# Substitutions in a nanobody against a DUF4878 protein

The target was a DUF4878 domain-containing protein from Bacillales, possibly a single domain of it.

Target sequence: MKRLVTVLLGTIWLAGCGSSGPAVEELDRVPREVEEAIETEHSLQMIDNGTASYLVFRTYLSVKPEFETRGSTLIIDLKEAPPKSDQIKTHVYKVETDWKLDTIETRINGEPAPFAVITSI

Its site combined the loop at Thr40 to Ser43, the stretch from Phe57 to Ser62, and a segment from Glu80 to Ile88 containing Pro82, Pro83, Lys84 and Asp86. The binder was a 117-residue nanobody, numbered sequentially rather than by an antibody scheme.

Starting sequence: QVQLQESGGGLVEAGGSLRLSCLGSGLVYSIKYYGWFRQAPGKEREFVASIEAERDDTNYADSVKGRFTISRDNAKNTVYLQMSSLKPEDTAVYYCAGFPDALWDVWGQGTQVTVSS

Modelled complex:
Amino acid sequence: MKRLVTVLLGTIWLAGCGSSGPAVEELDRVPREVEEAIETEHSLQMIDNGTASYLVFRTYLSVKPEFETRGSTLIIDLKEAPPKSDQIKTHVYKVETDWKLDTIETRINGEPAPFAVITSI
Amino acid sequence: QVQLQESGGGLVEAGGSLRLSCLGSGLVYSIKYYGWFRQAPGKEREFVASIEAERDDTNYADSVKGRFTISRDNAKNTVYLQMSSLKPEDTAVYYCAGFPDALWDVWGQGTQVTVSS
């Protein structure tokens, strides 16, 4: 069956107070509570713990993330490239919420990609 | 459904060359990336090379860079692995894989390559 791309535009409102610019970091070690909340049937998921947002991207493919701020929107563009592994890798990007952002927009290869699920923990 | 079938394996002396083929059938236009992987006896399967189906973007394992070339013939729905300067360490079953999506894969049954010294 062909992949159906359902465009569900998910908007995550981030609020930061008196903060420097957003820090986005790919984690080598994922906090246990975040790891337990990952739903493995979804490639793109957001997990929020009240102090940070965790963008979770699961894929066979190689990923080169690109980050850009436009006004109060953080754009995270996940550039896919040919695989280097026969196993799904779980990429977790931590976004600090102390920046005054209204929106995180996620893209895959430049195209808007809504989160399949957004989880508060 | 998509099926992949490898061919072109065999016995070759060290320093020799082989060309592996991976023929796709079925819904092959859904595959965005192809890869070659190999598994030697008693070892885990390892990455060899990969290619984007519609473009020239490729990746190679360090151990094969400069010796192996992955390529695709769109008209024949075939992915190739040209192997040159073969070493005994290249002995393995070679598998073709297709990746239609971030979370899906399809695999061939494998073809044996044996490099004698």

All structures and binding effects here were predicted by computer, not measured. Each candidate was built from and compared with the working design, the best so far. Substituted residues always belong to the nanobody.

## Candidate 1

Alanine in place of Glu52 and leucine in place of Asn59, both in CDR2, with glutamine in place of Leu103 in CDR3, ranked far lower. No reliable complex emerged. Glu52 had only grazed the target, but Asn59 had hydrogen-bonded to the target's Pro82 backbone, and Leu103 had rested against its His42, Ser43, Arg58 and Ile88. Losing either interaction could have mattered.

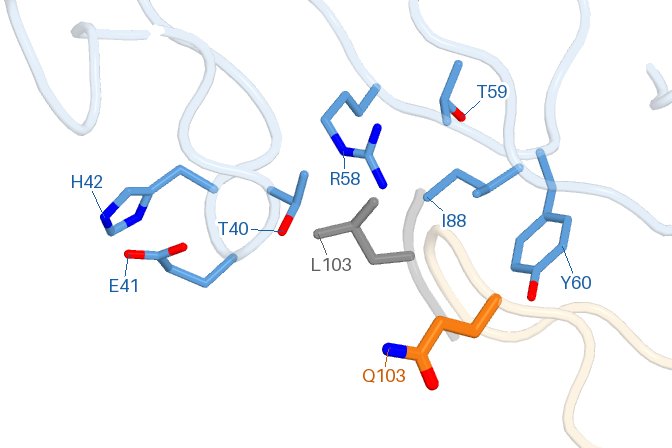
Glutamine in place of Leu103 near the target's His42, Arg58 and Ile88, with the old side chain gray, the new one orange and target residues blue. Each close-up shows one of several predicted models, with close polar atoms joined by dashes; the text counts only contacts that most of the models share.

## Candidate 2

Predicted affinity was far lower with valine in place of Tyr33 (CDR1), threonine in place of Ser50 (CDR2) and tyrosine in place of Asp105 (CDR3). Tyr33 had covered the target's Leu61 and Ala81 to Pro83, while Ser50 had hydrogen-bonded to its Pro83 backbone and Asp105 to its Tyr60. The variant could not be placed dependably, and no single cause could be assigned.

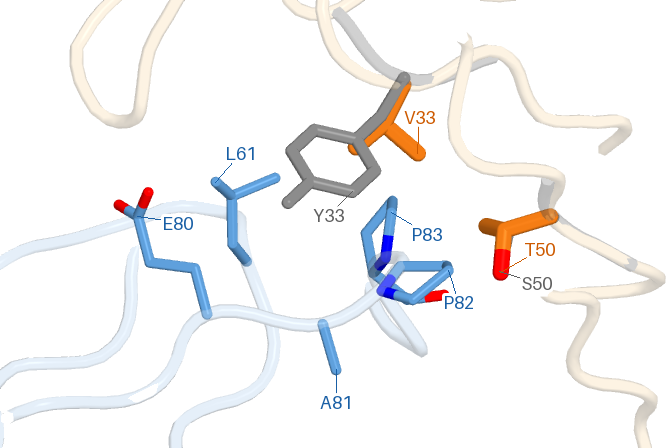
Valine in place of Tyr33 and threonine in place of Ser50, laid onto the earlier pose near the target's Leu61, Pro82 and Pro83.

## Candidate 3

Aspartate in place of Ala102, in CDR3, was predicted to diminish binding greatly. The alanine had sat against the target's Thr59 and formed a backbone-to-backbone hydrogen bond with its Tyr60. Aspartate added bulk and charge, but without a credible binding geometry the reason stayed uncertain.

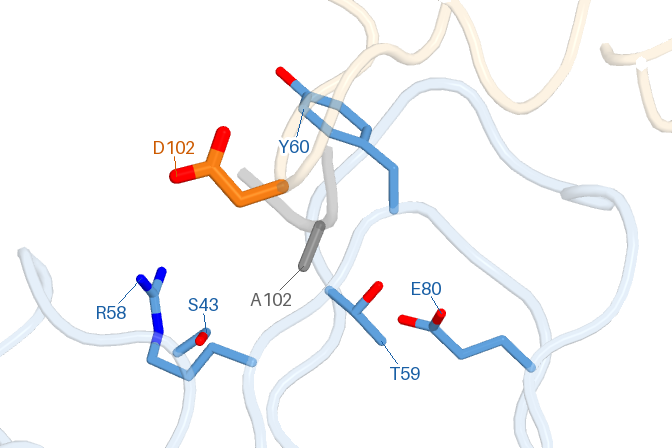
Aspartate in place of Ala102, overlaid on the earlier pose beside the target's Thr59, Tyr60 and Glu80.

## Candidate 4

With leucine in place of Phe99 in CDR3, the nanobody ranked far lower and found no convincing orientation. The phenylalanine had bridged the target's Tyr60 and Pro83. Leucine is also hydrophobic, which suggested that the ring's size or flat face mattered.

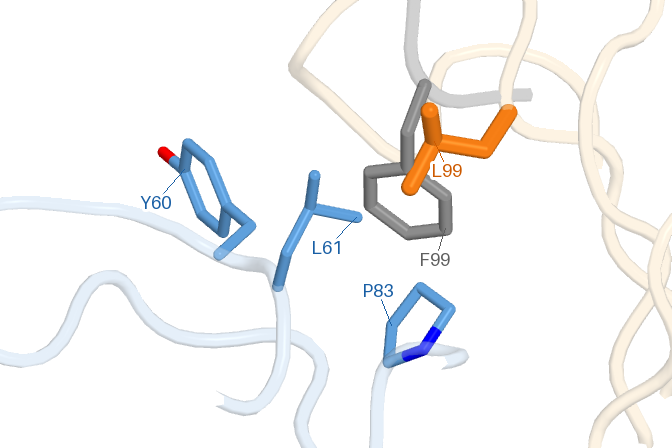
Leucine in place of Phe99, with the target's Tyr60, Leu61 and Pro83.

## Candidate 5

Isoleucine in place of Glu52 and serine in place of Asn59 (CDR2), plus asparagine in place of Asp101 (CDR3), gave far lower predicted affinity. The binding mode was unresolved. Glu52 and Asp101 had made little or no contact, so one suspect was the shorter serine, which might not reach the target's Pro82 backbone or Lys84 as Asn59 had.

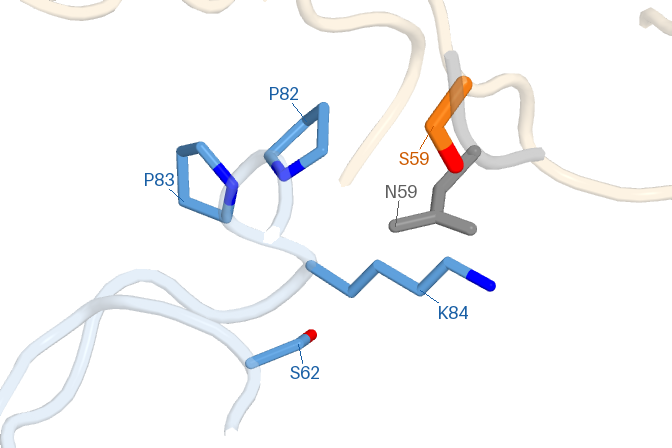
Serine in place of Asn59 near the target's Pro82, Pro83 and Lys84.

## Candidate 6

Glutamine in place of Ser50, phenylalanine in place of Ile51 and leucine in place of Glu52, all in CDR2, ranked far lower, with no trustworthy complex. Ser50 had nestled against the target's Pro82 and Pro83, whereas its neighbors had only brushed Pro82. Larger side chains may have crowded the prolines or disturbed CDR2 itself.

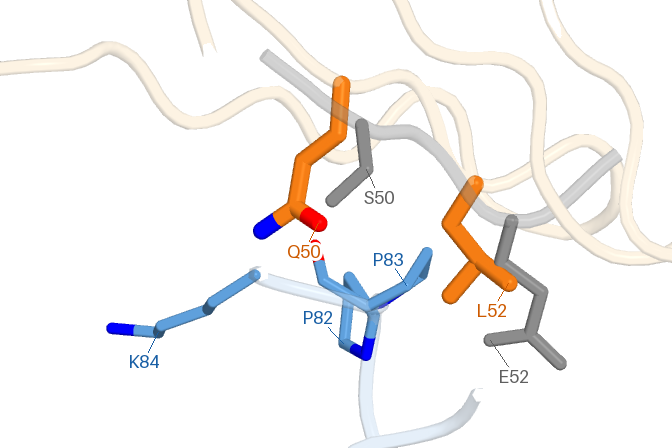
Glutamine in place of Ser50 and leucine in place of Glu52, beside the target's Pro82, Pro83 and Lys84.

## Candidate 7

Asparagine in place of Trp104, in CDR3, was predicted to boost binding greatly, and this became the working design. Both side chains only skimmed the target's Tyr60, so contacts did not explain the gain. Removing a bulky, little-used ring may have helped the loop settle.

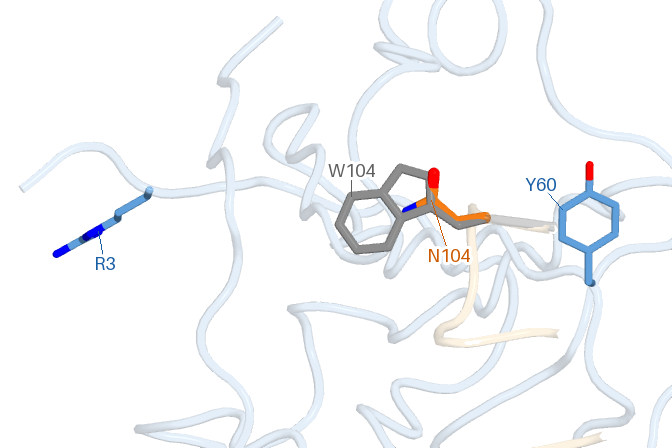
Asparagine in place of Trp104, with the target's Arg3 and Tyr60.

## Candidate 8

Aspartate in place of Ala102, now alongside Asn104, ranked far lower. Once more no dependable complex formed, leaving it unknown whether aspartate could keep alanine's contacts with the target's Thr59 and Tyr60. Changing position 104 had not been enough to accommodate it.

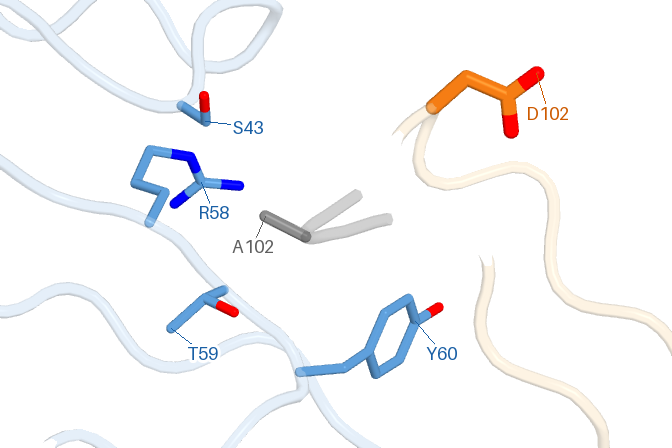
Aspartate in place of Ala102, superimposed on the earlier pose near the target's Ser43, Thr59 and Tyr60.

## Candidate 9

Phenylalanine in place of Ala102 gave far lower predicted affinity. It kept the contact with the target's Thr59 and the backbone bond to Tyr60, and also reached Ser43, Phe57, Leu61, Glu80 and Ile108. Touching more of the target did not mean fitting better: the ring may have been too large for this partly polar recess.

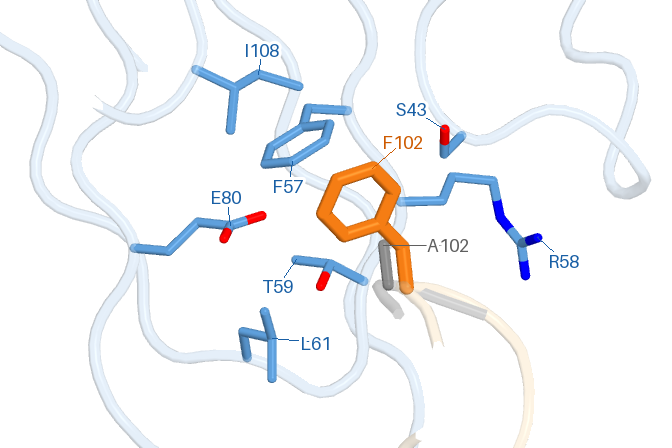
Phenylalanine in place of Ala102 among the target's Phe57, Thr59, Leu61, Glu80 and Ile108.

## Candidate 10

Serine in place of Asp105, in CDR3, ranked higher and joined Asn104 in the working design. Like the aspartate, it lay against the target's Tyr60 and hydrogen-bonded to it. With those contacts unchanged, the benefit may have come from shedding a negative charge that had no salt-bridge partner on the target.

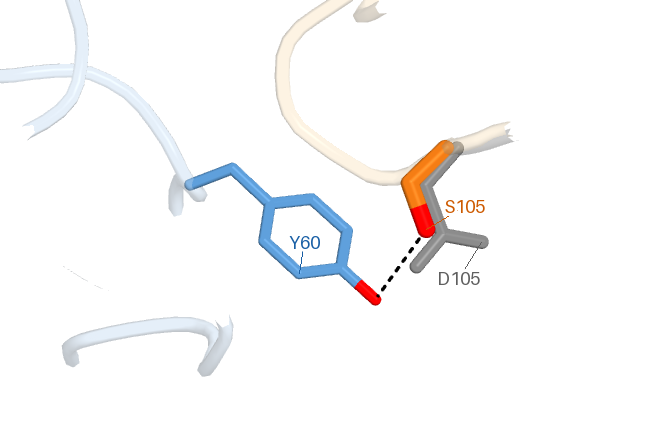
Serine in place of Asp105 next to the target's Tyr60.

## Candidate 11

Glycine in place of Arg55, in CDR2, left predicted affinity about the same and was not kept. Neither residue engaged the target consistently, which probably explained why losing a long, charged side chain mattered so little.

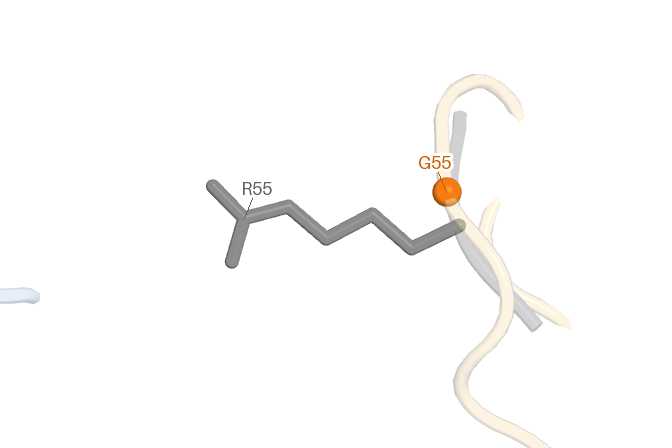
Glycine in place of Arg55, with no target residue close enough to draw.

## Candidate 12

Asparagine in place of Tyr33, in CDR1, ranked about level, so the tyrosine stayed. Asparagine still met the target's Leu61 and Pro83 but gave up Ala81 and Pro82. An aromatic ring was apparently not essential here.

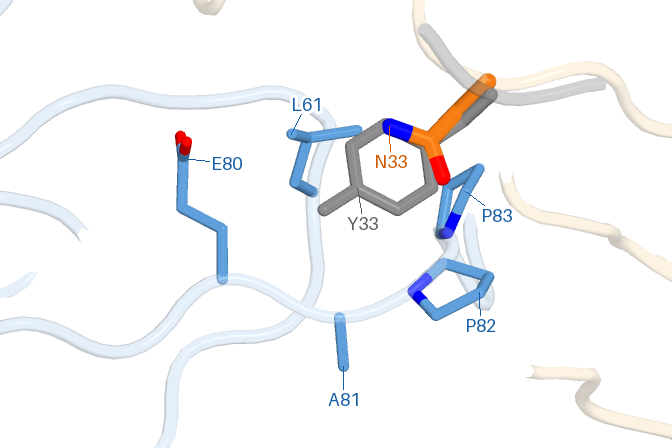
Asparagine in place of Tyr33, facing the target's Leu61 and Ala81 to Pro83.

## Candidate 13

Valine in place of Tyr33 was predicted to diminish binding sharply. It touched the target's Leu61, Pro82 and Pro83, but the nanobody's Ser50 lost contact with Pro82, and Asn59 lost its hydrogen bond to that proline's backbone. Since asparagine was tolerated, small size seemed an unlikely cause. Valine's branching near the backbone may instead have shifted how the prolines met CDR2.

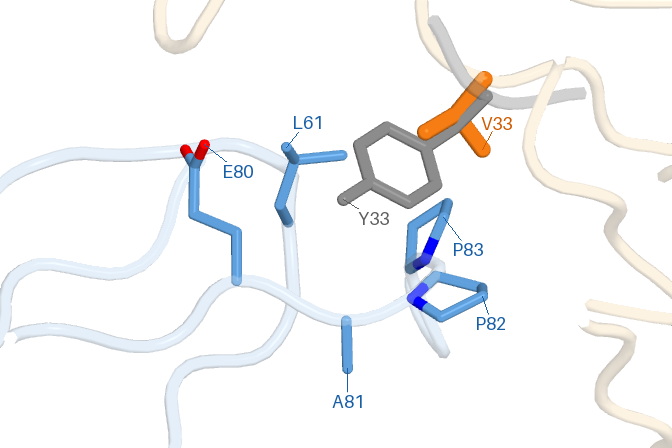
Valine in place of Tyr33 beside the target's Leu61, Pro82 and Pro83.

## Candidate 14

Asparagine in place of Asp101, serine in place of Ala102 and histidine in place of Asn104, all in CDR3, ranked lower. Ser102 preserved alanine's contacts and added a hydrogen bond to the target's Glu80. Position 101 remained disengaged, and 104 still only grazed the target's Tyr60. The contacts did not account for the decline.

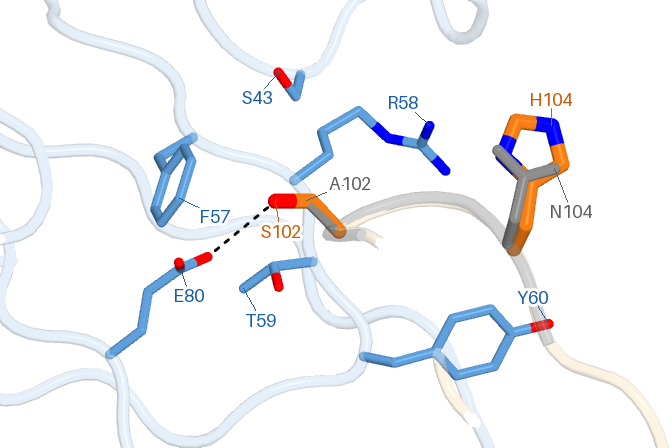
Serine in place of Ala102 and histidine in place of Asn104, near the target's Thr59, Tyr60 and Glu80.

## Candidate 15

Threonine in place of Ile51 (CDR2), with aspartate in place of Ala102 and isoleucine in place of Ser105 (CDR3), gave higher predicted affinity. All three entered the working design.

Asp102 kept the backbone bond to the target's Tyr60, hydrogen-bonded to Thr59 and reached Ser43 and Phe57, despite lying near the like-charged Glu80. Ile105 gave up serine's hydrogen bond but lay against the target's Tyr60 and Asp86, while position 51 stayed marginal. The nanobody's Phe99 gained contact with Leu61, and its Leu103 lost Ile88. Aspartate alone had twice ranked far lower, so a subtly reseated CDR3 may have accommodated it. No substitution could be credited individually.

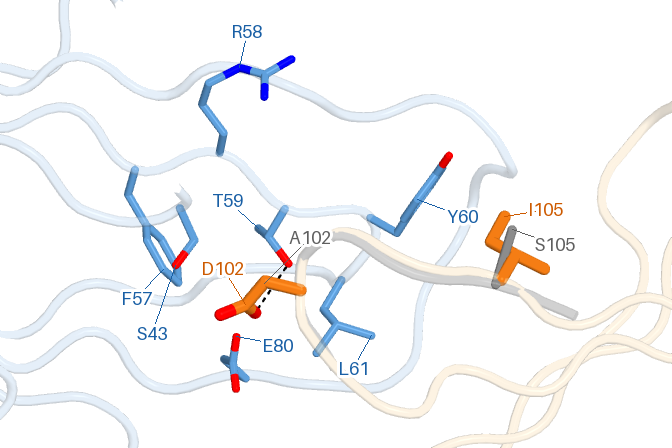
Aspartate in place of Ala102 and isoleucine in place of Ser105, with the target's Ser43, Phe57, Thr59, Tyr60 and Glu80.

## Candidate 16

Histidine in place of Asn104 made little difference to predicted binding and was not adopted. Both residues just brushed the target's Tyr60. This hinted that histidine had not caused the decline in candidate 14, although its neighbors had since changed.

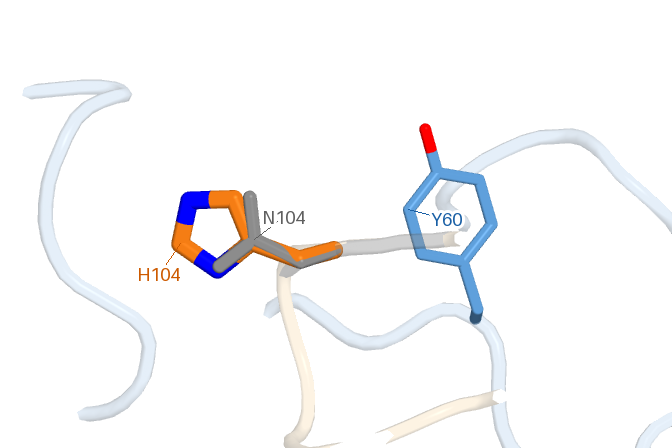
Histidine in place of Asn104 near the target's Tyr60.

## Candidate 17

With glutamate in place of Asp57, in CDR2, predicted affinity was essentially unchanged, and the aspartate stayed. The longer side chain kept contact with the target's Pro82 and formed a salt bridge with its Lys64. The nanobody's Phe47 and Glu52 also settled against Pro83 and Pro82, respectively. These additions brought no net gain, perhaps because exposed salt bridges compete with water.

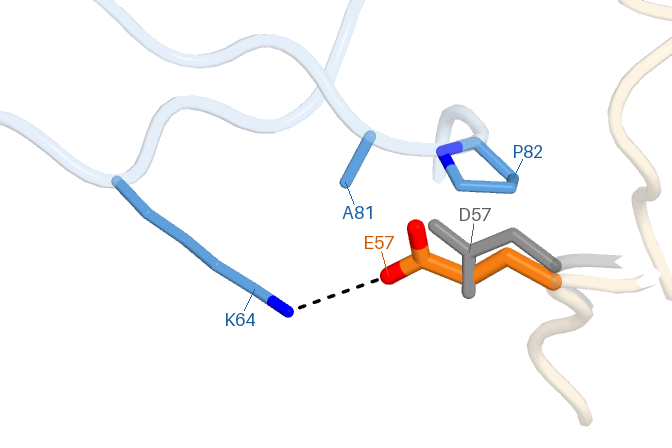
Glutamate in place of Asp57, with the target's Lys64, Ala81 and Pro82.

## The final design and what the target favored

Candidate 15 was the best overall, carrying Thr51, Asp102, Asn104 and Ile105. It ranked far higher than the starting nanobody, and its interface was predicted with confidence.

Final sequence: QVQLQESGGGLVEAGGSLRLSCLGSGLVYSIKYYGWFRQAPGKEREFVASTEAERDDTNYADSVKGRFTISRDNAKNTVYLQMSSLKPEDTAVYYCAGFPDDLNIVWGQGTQVTVSS

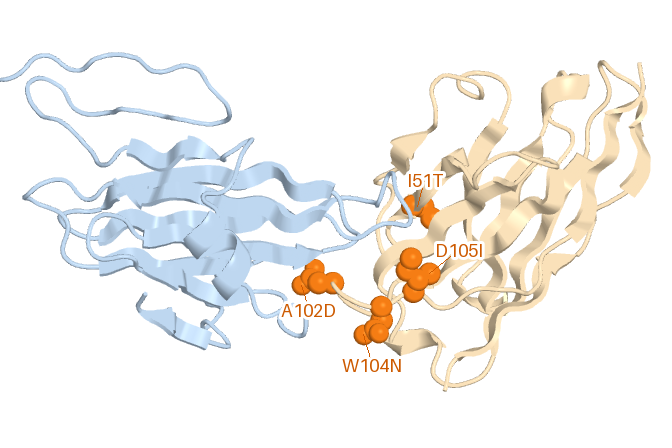
The final complex, with the target pale blue, the nanobody pale orange and side chains that differ from the start as orange spheres.

Around the target's Tyr60, the predictions favored a CDR3 with an aromatic ring at 99, spanning to Leu61 and Pro83, and a backbone hydrogen bond from 102. They preferred asparagine or histidine to tryptophan at 104, and an uncharged residue at 105, either serine or, in combination, isoleucine. Position 102 suited alanine, and accepted aspartate only alongside Thr51 and Ile105.

Along the target's Pro82 to Asp86, the favored designs held tyrosine or asparagine at 33 and kept Ser50 and Asn59 as small polar partners for the backbone. Ser50 and Asn59, like the hydrophobic Leu103 against His42, Ser43 and Arg58, were only changed in groups, so their individual importance remained an inference. The framework's Phe37, Phe47 and Trp107 covered Lys84 to Asp86, and its Arg45 formed a salt bridge with Asp86, though none was varied.

The predictions argued against valine at 33, leucine at 99, and phenylalanine or an unaccompanied aspartate at 102. They also gave little reason to add contacts for their own sake, since a new hydrogen bond, salt bridge or larger footprint did not reliably raise predicted affinity.